# Fitting a nanobody to acyl-CoA-binding protein

The surface our nanobody covered on acyl-CoA-binding protein consisted of a loop bearing a leucine and a phenylalanine, and stretches of helix mixing small, oily and charged side chains. Every structure and every binding effect described here was computed, not measured.

The target: MSNLQAQFEQAQADVKQLTQRPTNDELLSLYALFKQATEGDVHGKRPGLFDLKGGAKYAAWEELKGMSQEDAQTQYVDKVSQLSQVYA

The starting nanobody: EVQLVESGGGLVQPGGSLTLSCAASGFTFDKPVDAWYRQAPGKKRELVAAIDSDDVIDYMDSVKGRFTISRDNAKNSVYLQMNSLRAEDTAVYYCARFDILNPDNISWGQGTLVTVSS

Here is the predicted structure of the unmutated complex.
């Protein structure tokens, strides 16, 4: 297990310990980075337009297309660190 | 920001037709969703039809085959053709636009009343 992989796993635990719920934009960013980090580039059927939250999730993940899984892990760790300082 | 102005509402008999228009102005998103919502008295506002920047279209089940959403990008306008109108289609219809990435922040028009009277 790489040091980055360990940090990524720790960040997943840390995000559950936030004292306040992040904004919808912050949660969407975390979702997209997590999907890019674990599954790579966007795939699967785009949700229908009546599934507004699913559409936003798919679109946010799609914006990260081409980002390496390593870079996505790094950005996820950094984002959770920032949120931990804001919502400690 | 985005300003939306609806027109075309009115009184129509069951089985009739109306075309709603929505003229948009101001800031535009790179990947907008354009939509029509409606709100009948005492009911929650509900999504009727939507079209995205890739021309993917969806409808609520009860209007499929009767309503058609379309867009004219040159006029920055969105339309709702309503055919075979029924009493239950009576509502205030709202044009809406939002960023696909931010569906909680919807820009609304003023609404246009559609009345289908028997």
């Amino acid at each position: 297990m790489s040091n980055l992989q360990a940090q990524f796993e720790q960040a997943q635990a840390d995000v559950k310990q936030l004292t306040q719920r992040p904004t919808n934009d912050e949660l969407l960013s975390l979702y997209a980075l997590f999907k890019q980090a674990t599954e790579g580039d966007v795939h699967g059927k785009r949700p229908g337009l009546f599934d507004l939250k699913g559409g936003a999730k798919y679109a946010a993940w799609e914006e990260l297309k081409g980002m390496s899984q390593e870079d996505a892990q790094t950005q996820y760790v950094d984002k959770v660190s920032q949120l931990s300082q804001v919502y400690a | 920001e985005v300003q939306l102005v609806e027109s075309g509402g009115g009184l129509v008999q069951p089985g009739g037709s109306l075309t709603l228009s929505c003229a948009a102005s101001g800031f535009t998103f790179d990947k907008p969703v354009d939509a029509w919502y409606r709100q009948a008295p005492g009911k929650k506002r509900e999504l009727v039809a939507a079209i995205d920047s890739d021309d993917v279209i969806d409808y609520m089940d009860s209007v499929k085959g009767r309503f058609t959403i379309s867009r004219d990008n040159a006029k920055n306008s969105v339309y709702l053709q309503m055919n075979s109108l029924r009493a239950e289609d009576t509502a205030v219809y709202y044009c809406a636009r939002f960023d696909i990435l931010n569906p909680d922040n919807i820009s609304w028009g003023q609404g246009t009343l559609v009345t289908v009277s028997s």

Numbering ran sequentially along each chain, with no antibody scheme. Initially, the binder's CDR2 loop and nearby framework met the target's L49 and F50, while its CDR3 loop lay along the helix from L52 to E63. A script chose the substitutions, always applying them to the best design so far.

## CDR2 and CDR3 against the loop and helix

We began with V to P at position 56 and F to M at position 98, which left predicted affinity far lower. The binder's V56 had only grazed the target's L49, while F98 had rested on the target's L52. The mutant could not be placed reliably, and neither substitution could be singled out.

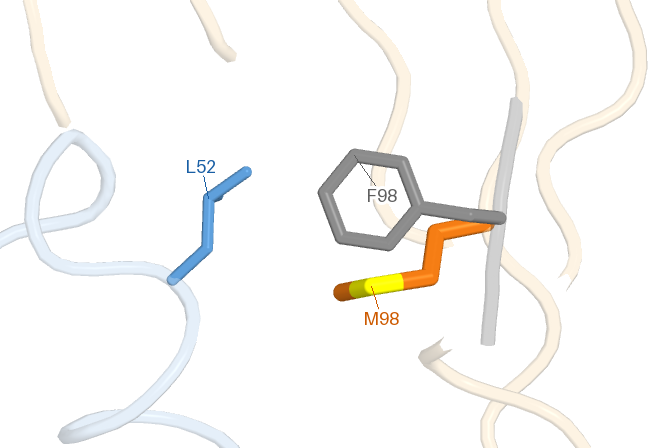
F to M at position 98 by the target's L52, overlaid on the earlier pose, with the old side chain gray, the new one orange and the target blue. Only one of the repeated predictions is pictured each time, with dashes for its possible hydrogen bonds; only those that persist from model to model count as bonds in the text.

With Y to N at position 59, the mutant likely ranked alongside the starting design in predicted binding. Either side chain merely brushed the target's F50, so the ring apparently contributed little there. The tyrosine stayed.

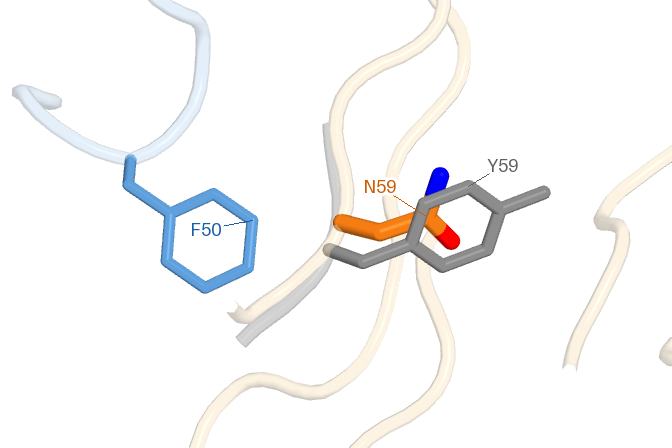
Y to N at position 59, beside the target's F50.

Per the model, D to N at position 58 with L to N at position 101 probably lowered affinity sharply. The binder's D58 had hydrogen-bonded to the backbone of the target's L49 and lain against L49 and F50, while L101 had covered the target's A59, A60 and E63. No dependable pose emerged. Asparagine may have weakened the hydrogen bond, suited the alanines poorly, or both.

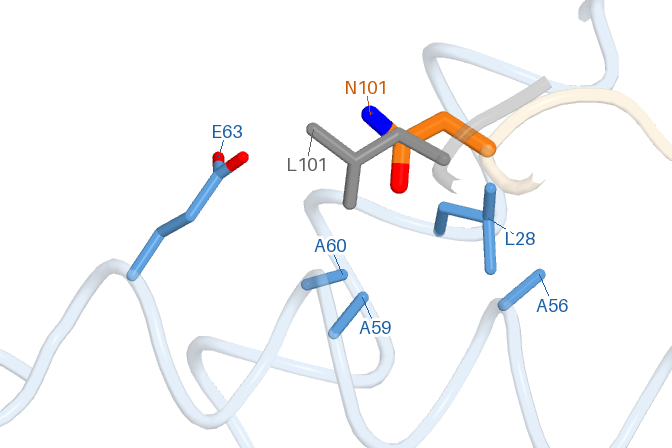
L to N at position 101, near the target's A59, A60 and E63.

## CDR1 and the neighboring loops

Next we modeled D to R at position 30 with I to T at position 57, and the pair appeared to enhance binding. The binder's D30 had made no lasting contact, whereas R30 formed a salt bridge with the target's E63. Position 57 skimmed the target's L49 before and after. The charge reversal was the likelier explanation, though it was not tested alone. Both substitutions were carried forward.

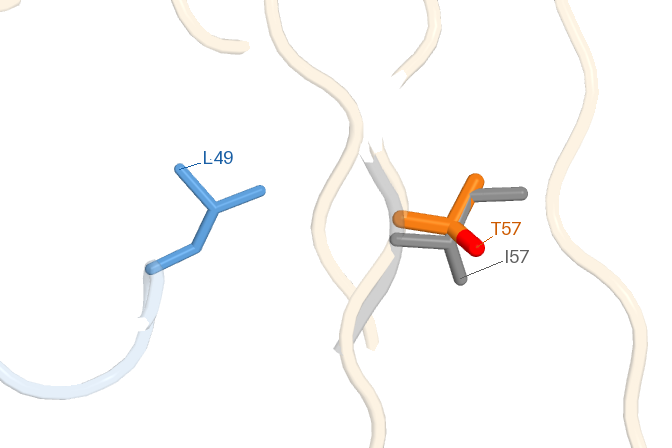
I to T at position 57, beside the target's L49.

It seemed that K to R at position 31 left predicted affinity higher. Lysine had scarcely reached the target's E62, but arginine made salt bridges with E62 and E63. Its broad, charged tip presumably gained enough to offset sitting near the target's positive R46. This became the best design so far.

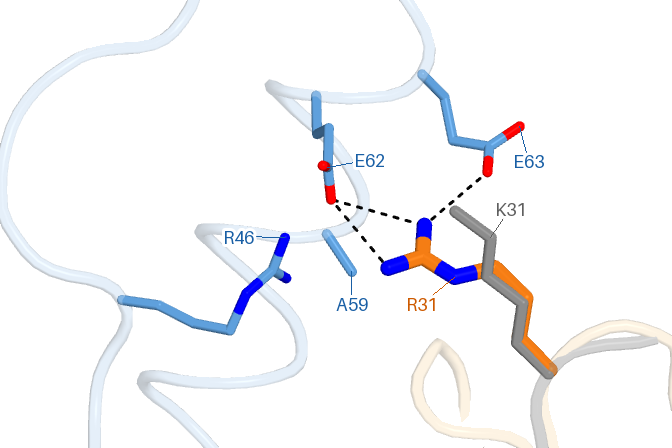
K to R at position 31, among the target's R46, E62 and E63.

With D to V at position 58 and L to K at position 101, predicted binding likely fell far below that of the best design so far. No trustworthy pose was found. Valine's side chain could not supply aspartate's hydrogen bond to the target's L49, and lysine brought a charge where leucine had covered the target's A59 and A60. Either could have been costly.

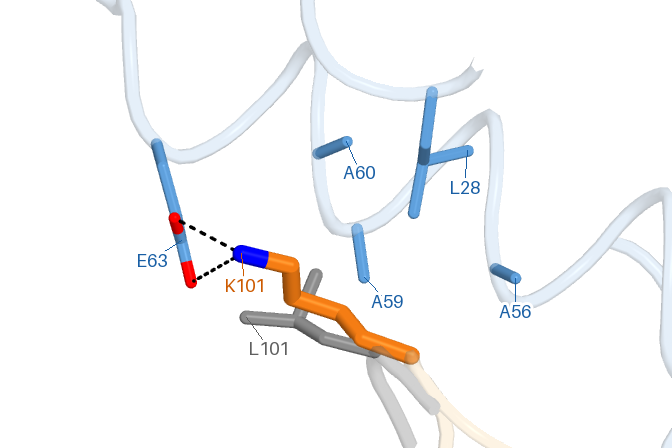
L to K at position 101, near the target's A59 and A60.

According to the model, D to P at position 52 with Y to M at position 59 probably cut affinity steeply. The contacts did not explain this: binder position 52 still leaned on the target's L49, and position 59 still grazed F50. Proline might have strained the CDR2 backbone.

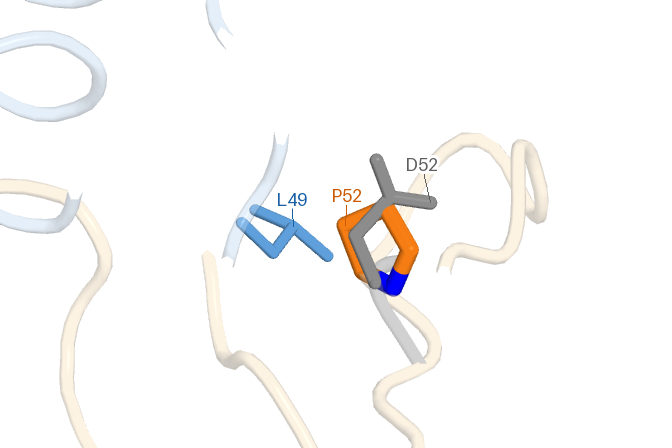
D to P at position 52, against the target's L49.

Here we modeled R to H at position 30 with R to Y at position 31, which appeared to impair binding severely. The salt bridges gave way to a hydrogen bond from H30 and packing from Y31, both with the target's E63. The binder's I100 also shifted from the target's A59 to G55. Largely neutral side chains seemed poor replacements opposite the glutamates.

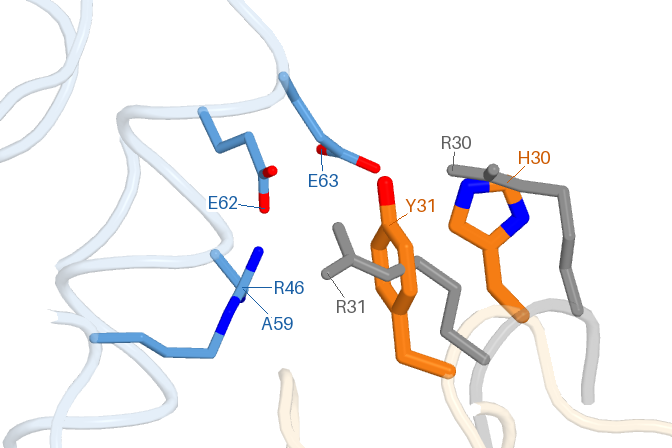
R to H at position 30 and R to Y at position 31, near the target's R46, E62 and E63.

It seemed that R to H at position 30 with D to G at position 58 left predicted affinity lower. Histidine again traded a salt bridge with the target's E63 for a hydrogen bond. Glycine lost the backbone hydrogen bond and hardly met the target's L49 and F50. Both losses plausibly contributed.

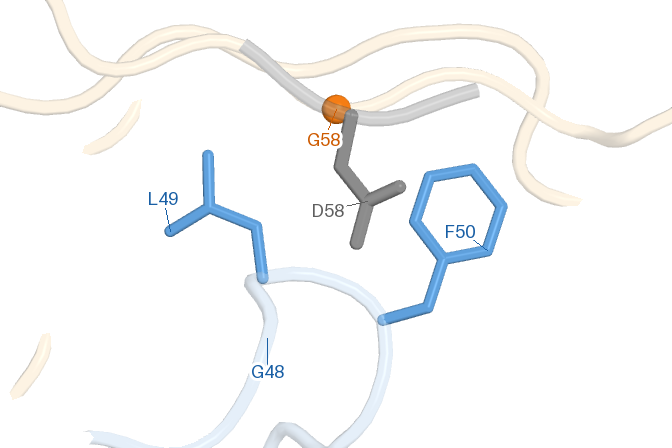
D to G at position 58, by the target's G48, L49 and F50.

With R to N at position 31 and D to W at position 58, the mutant likely ranked far below the best design so far in computed binding. Its placement was uncertain. Asparagine lacked the charge that had paired with the target's E62 and E63, and tryptophan may have crowded the spot where aspartate had bonded to the target's L49.

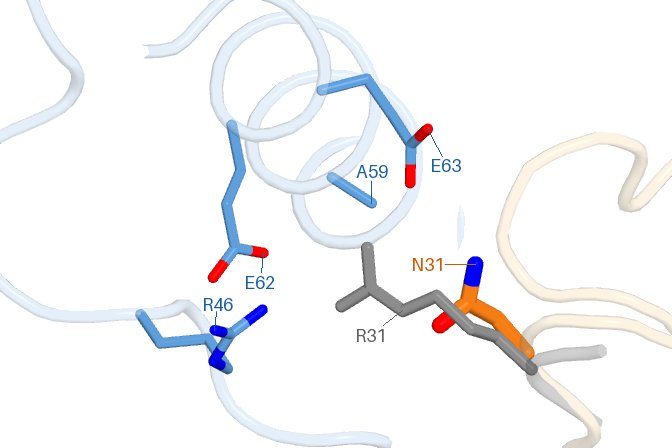
R to N at position 31, overlaid on the earlier pose, near the target's R46, E62 and E63.

Per the model, R to L at position 31 probably lowered affinity greatly. Leucine only brushed the target's E63, and the salt bridges with E62 and E63 were gone. This substitution came alone, so it made a cleaner case that those bridges outweighed any repulsion from the target's R46.

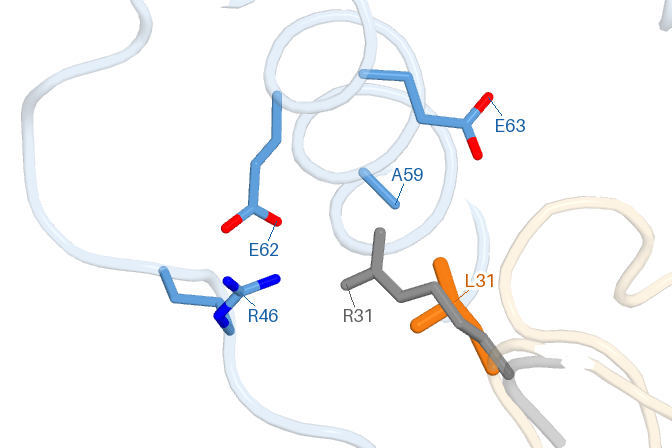
R to L at position 31, near the target's R46, E62 and E63.

We then modeled R to H at position 31 with L to N at position 101, and binding appeared to suffer badly. No convincing pose remained. The likely costs were the charge facing the target's E62 and E63 and the oily cover over its A59 and A60, in unknown proportion.

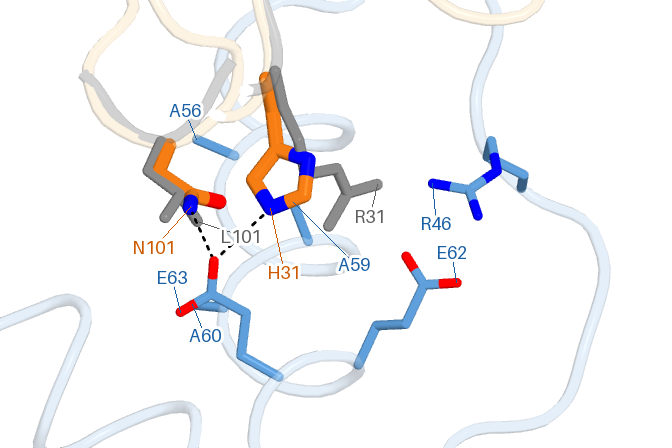
R to H at position 31 and L to N at position 101, by the target's A59, A60, E62 and E63.

## Around the target's L52 and L49

It seemed that P to Q at position 32, F to W at position 98 and N to A at position 102 together left predicted affinity higher. Binder position 32 made no persistent contact either way, and A102 gave up a faint touch on the target's D25. W98 sat on the target's L52, as phenylalanine had, and I100 gained packing against the target's G55. The larger ring may have fitted better, but the credit belonged to the trio, and all three were carried forward.

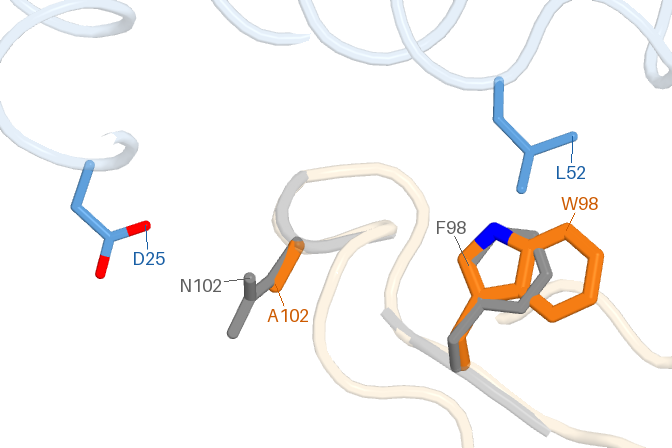
F to W at position 98 and N to A at position 102, with the target's D25 and L52.

With I to S at position 100 and L to I at position 101, predicted binding likely dropped far below that of the best design so far. The binder's I100 had pressed on the target's G55 and A59, whereas serine only skimmed that stretch of helix. I101 kept leucine's contacts with the target's A59 and A60, so suspicion fell mainly on the small, polar serine.

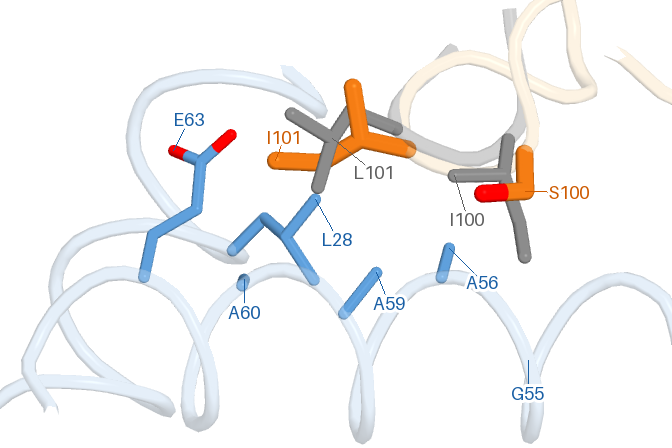
I to S at position 100 and L to I at position 101, along the target's G55, A56, A59 and A60.

In the model, I to L at position 51 with I to L at position 106 probably reduced affinity. Binder position 51 still grazed the target's L49, and position 106 lost a marginal touch on L52. Such slight contacts did not account for the decline.

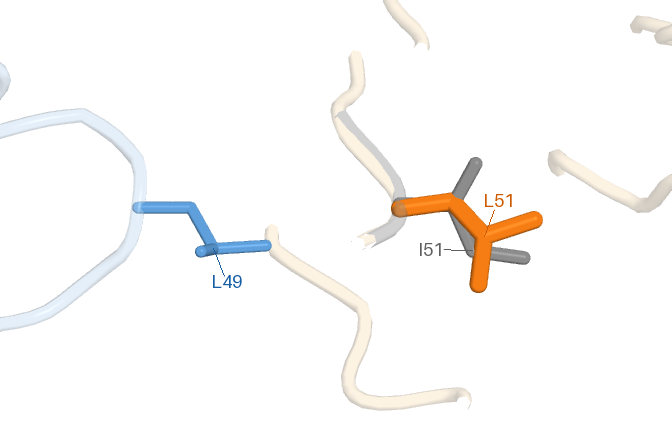
I to L at position 51, near the target's L49.

What we modeled next was W to A at position 98, and it appeared to weaken binding drastically. Alanine no longer reached the target's L52, and the binder's I100 lost its packing on the target's A59. A large ring at position 98 therefore seemed both to cover L52 and to help hold CDR3 in place.

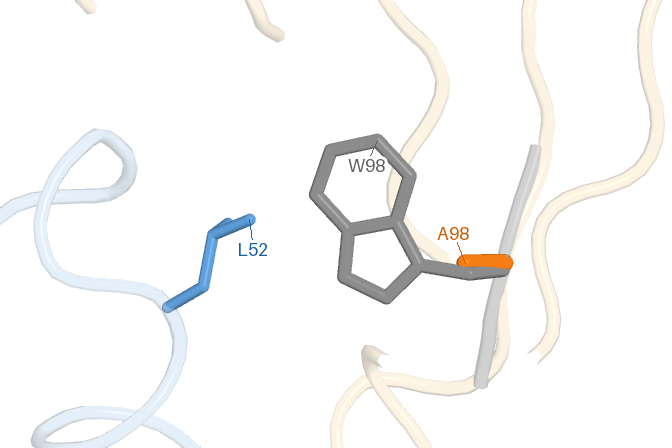
W to A at position 98, opposite the target's L52.

It seemed that D to M at position 58 left predicted affinity far lower. Methionine lay against the target's G48, L49 and F50, but the hydrogen bond to the L49 backbone vanished, and the binder's M60 came off F50. Oily contact apparently could not replace that bond. Since the glycine mutant had suffered less, bulk may have added its own penalty, though the two differed elsewhere too.

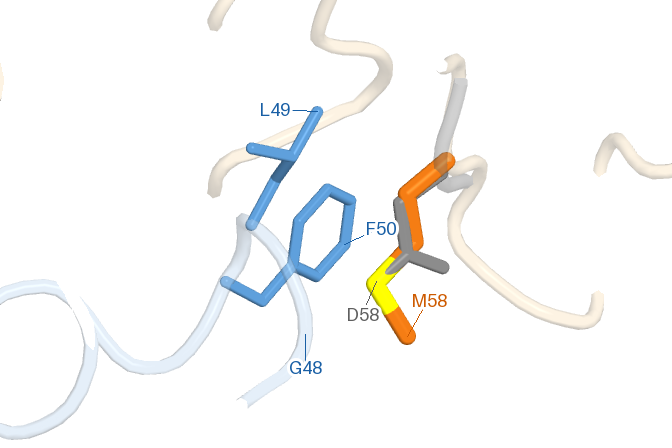
D to M at position 58, against the target's G48, L49 and F50.

With Y to W at position 59 and I to Y at position 100, the mutant likely ranked far below the best design so far in predicted binding. W59 still brushed the target's F50, and Y100 still rested on its G55 and A59. The contacts left the result unexplained, although either larger side chain might have fitted awkwardly.

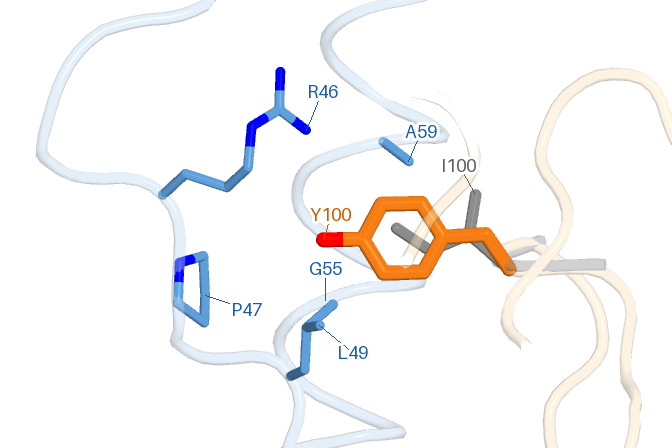
I to Y at position 100, near the target's R46, L49, G55 and A59.

## The whole interface

The best design overall was the mutant that introduced Q32, W98 and A102, on top of R30, T57 and R31. Its predicted binding was far better than the starting design's, and its interface was modeled with confidence.

Its sequence: EVQLVESGGGLVQPGGSLTLSCAASGFTFRRQVDAWYRQAPGKKRELVAAIDSDDVTDYMDSVKGRFTISRDNAKNSVYLQMNSLRAEDTAVYYCARWDILAPDNISWGQGTLVTVSS

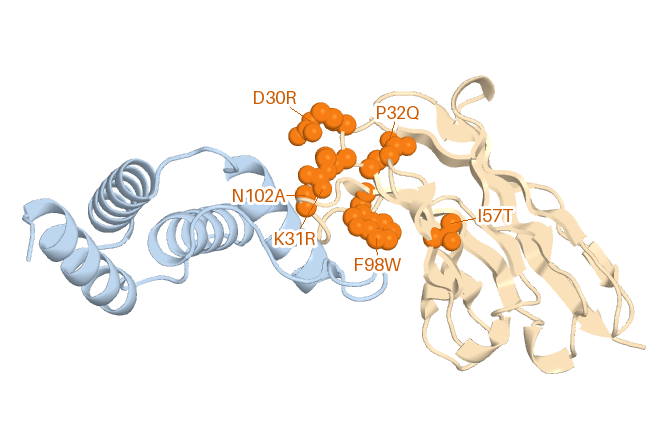
The final complex, with the target pale blue, the binder pale orange and the side chains that differ from the start as orange spheres.

So what did this target want? Opposite its E62 and E63, the predictions favored arginines at binder positions 30 and 31. The evidence was firmest at position 31, where arginine outdid even lysine.

At the target's loop, they favored the binder's D58, hydrogen-bonded to the backbone of L49. Around it, the binder's A50 and D52 met L49, and its L47 and M60 met F50.

Along the helix, they favored a large aromatic at binder position 98 over the target's L52, and the branched, oily I100 and L101 over the target's G55, A59 and A60. The binder's P103 also lay on this helix, and its D104 hydrogen-bonded to the target's N24, though neither was varied.

The predictions argued most directly against leucine at position 31, alanine at 98 and methionine at 58, and every mutant that replaced D58 fared worse. Less certainly, because these came in combinations, they warned against proline at 52, serine or tyrosine at 100, and polar or charged side chains at 101.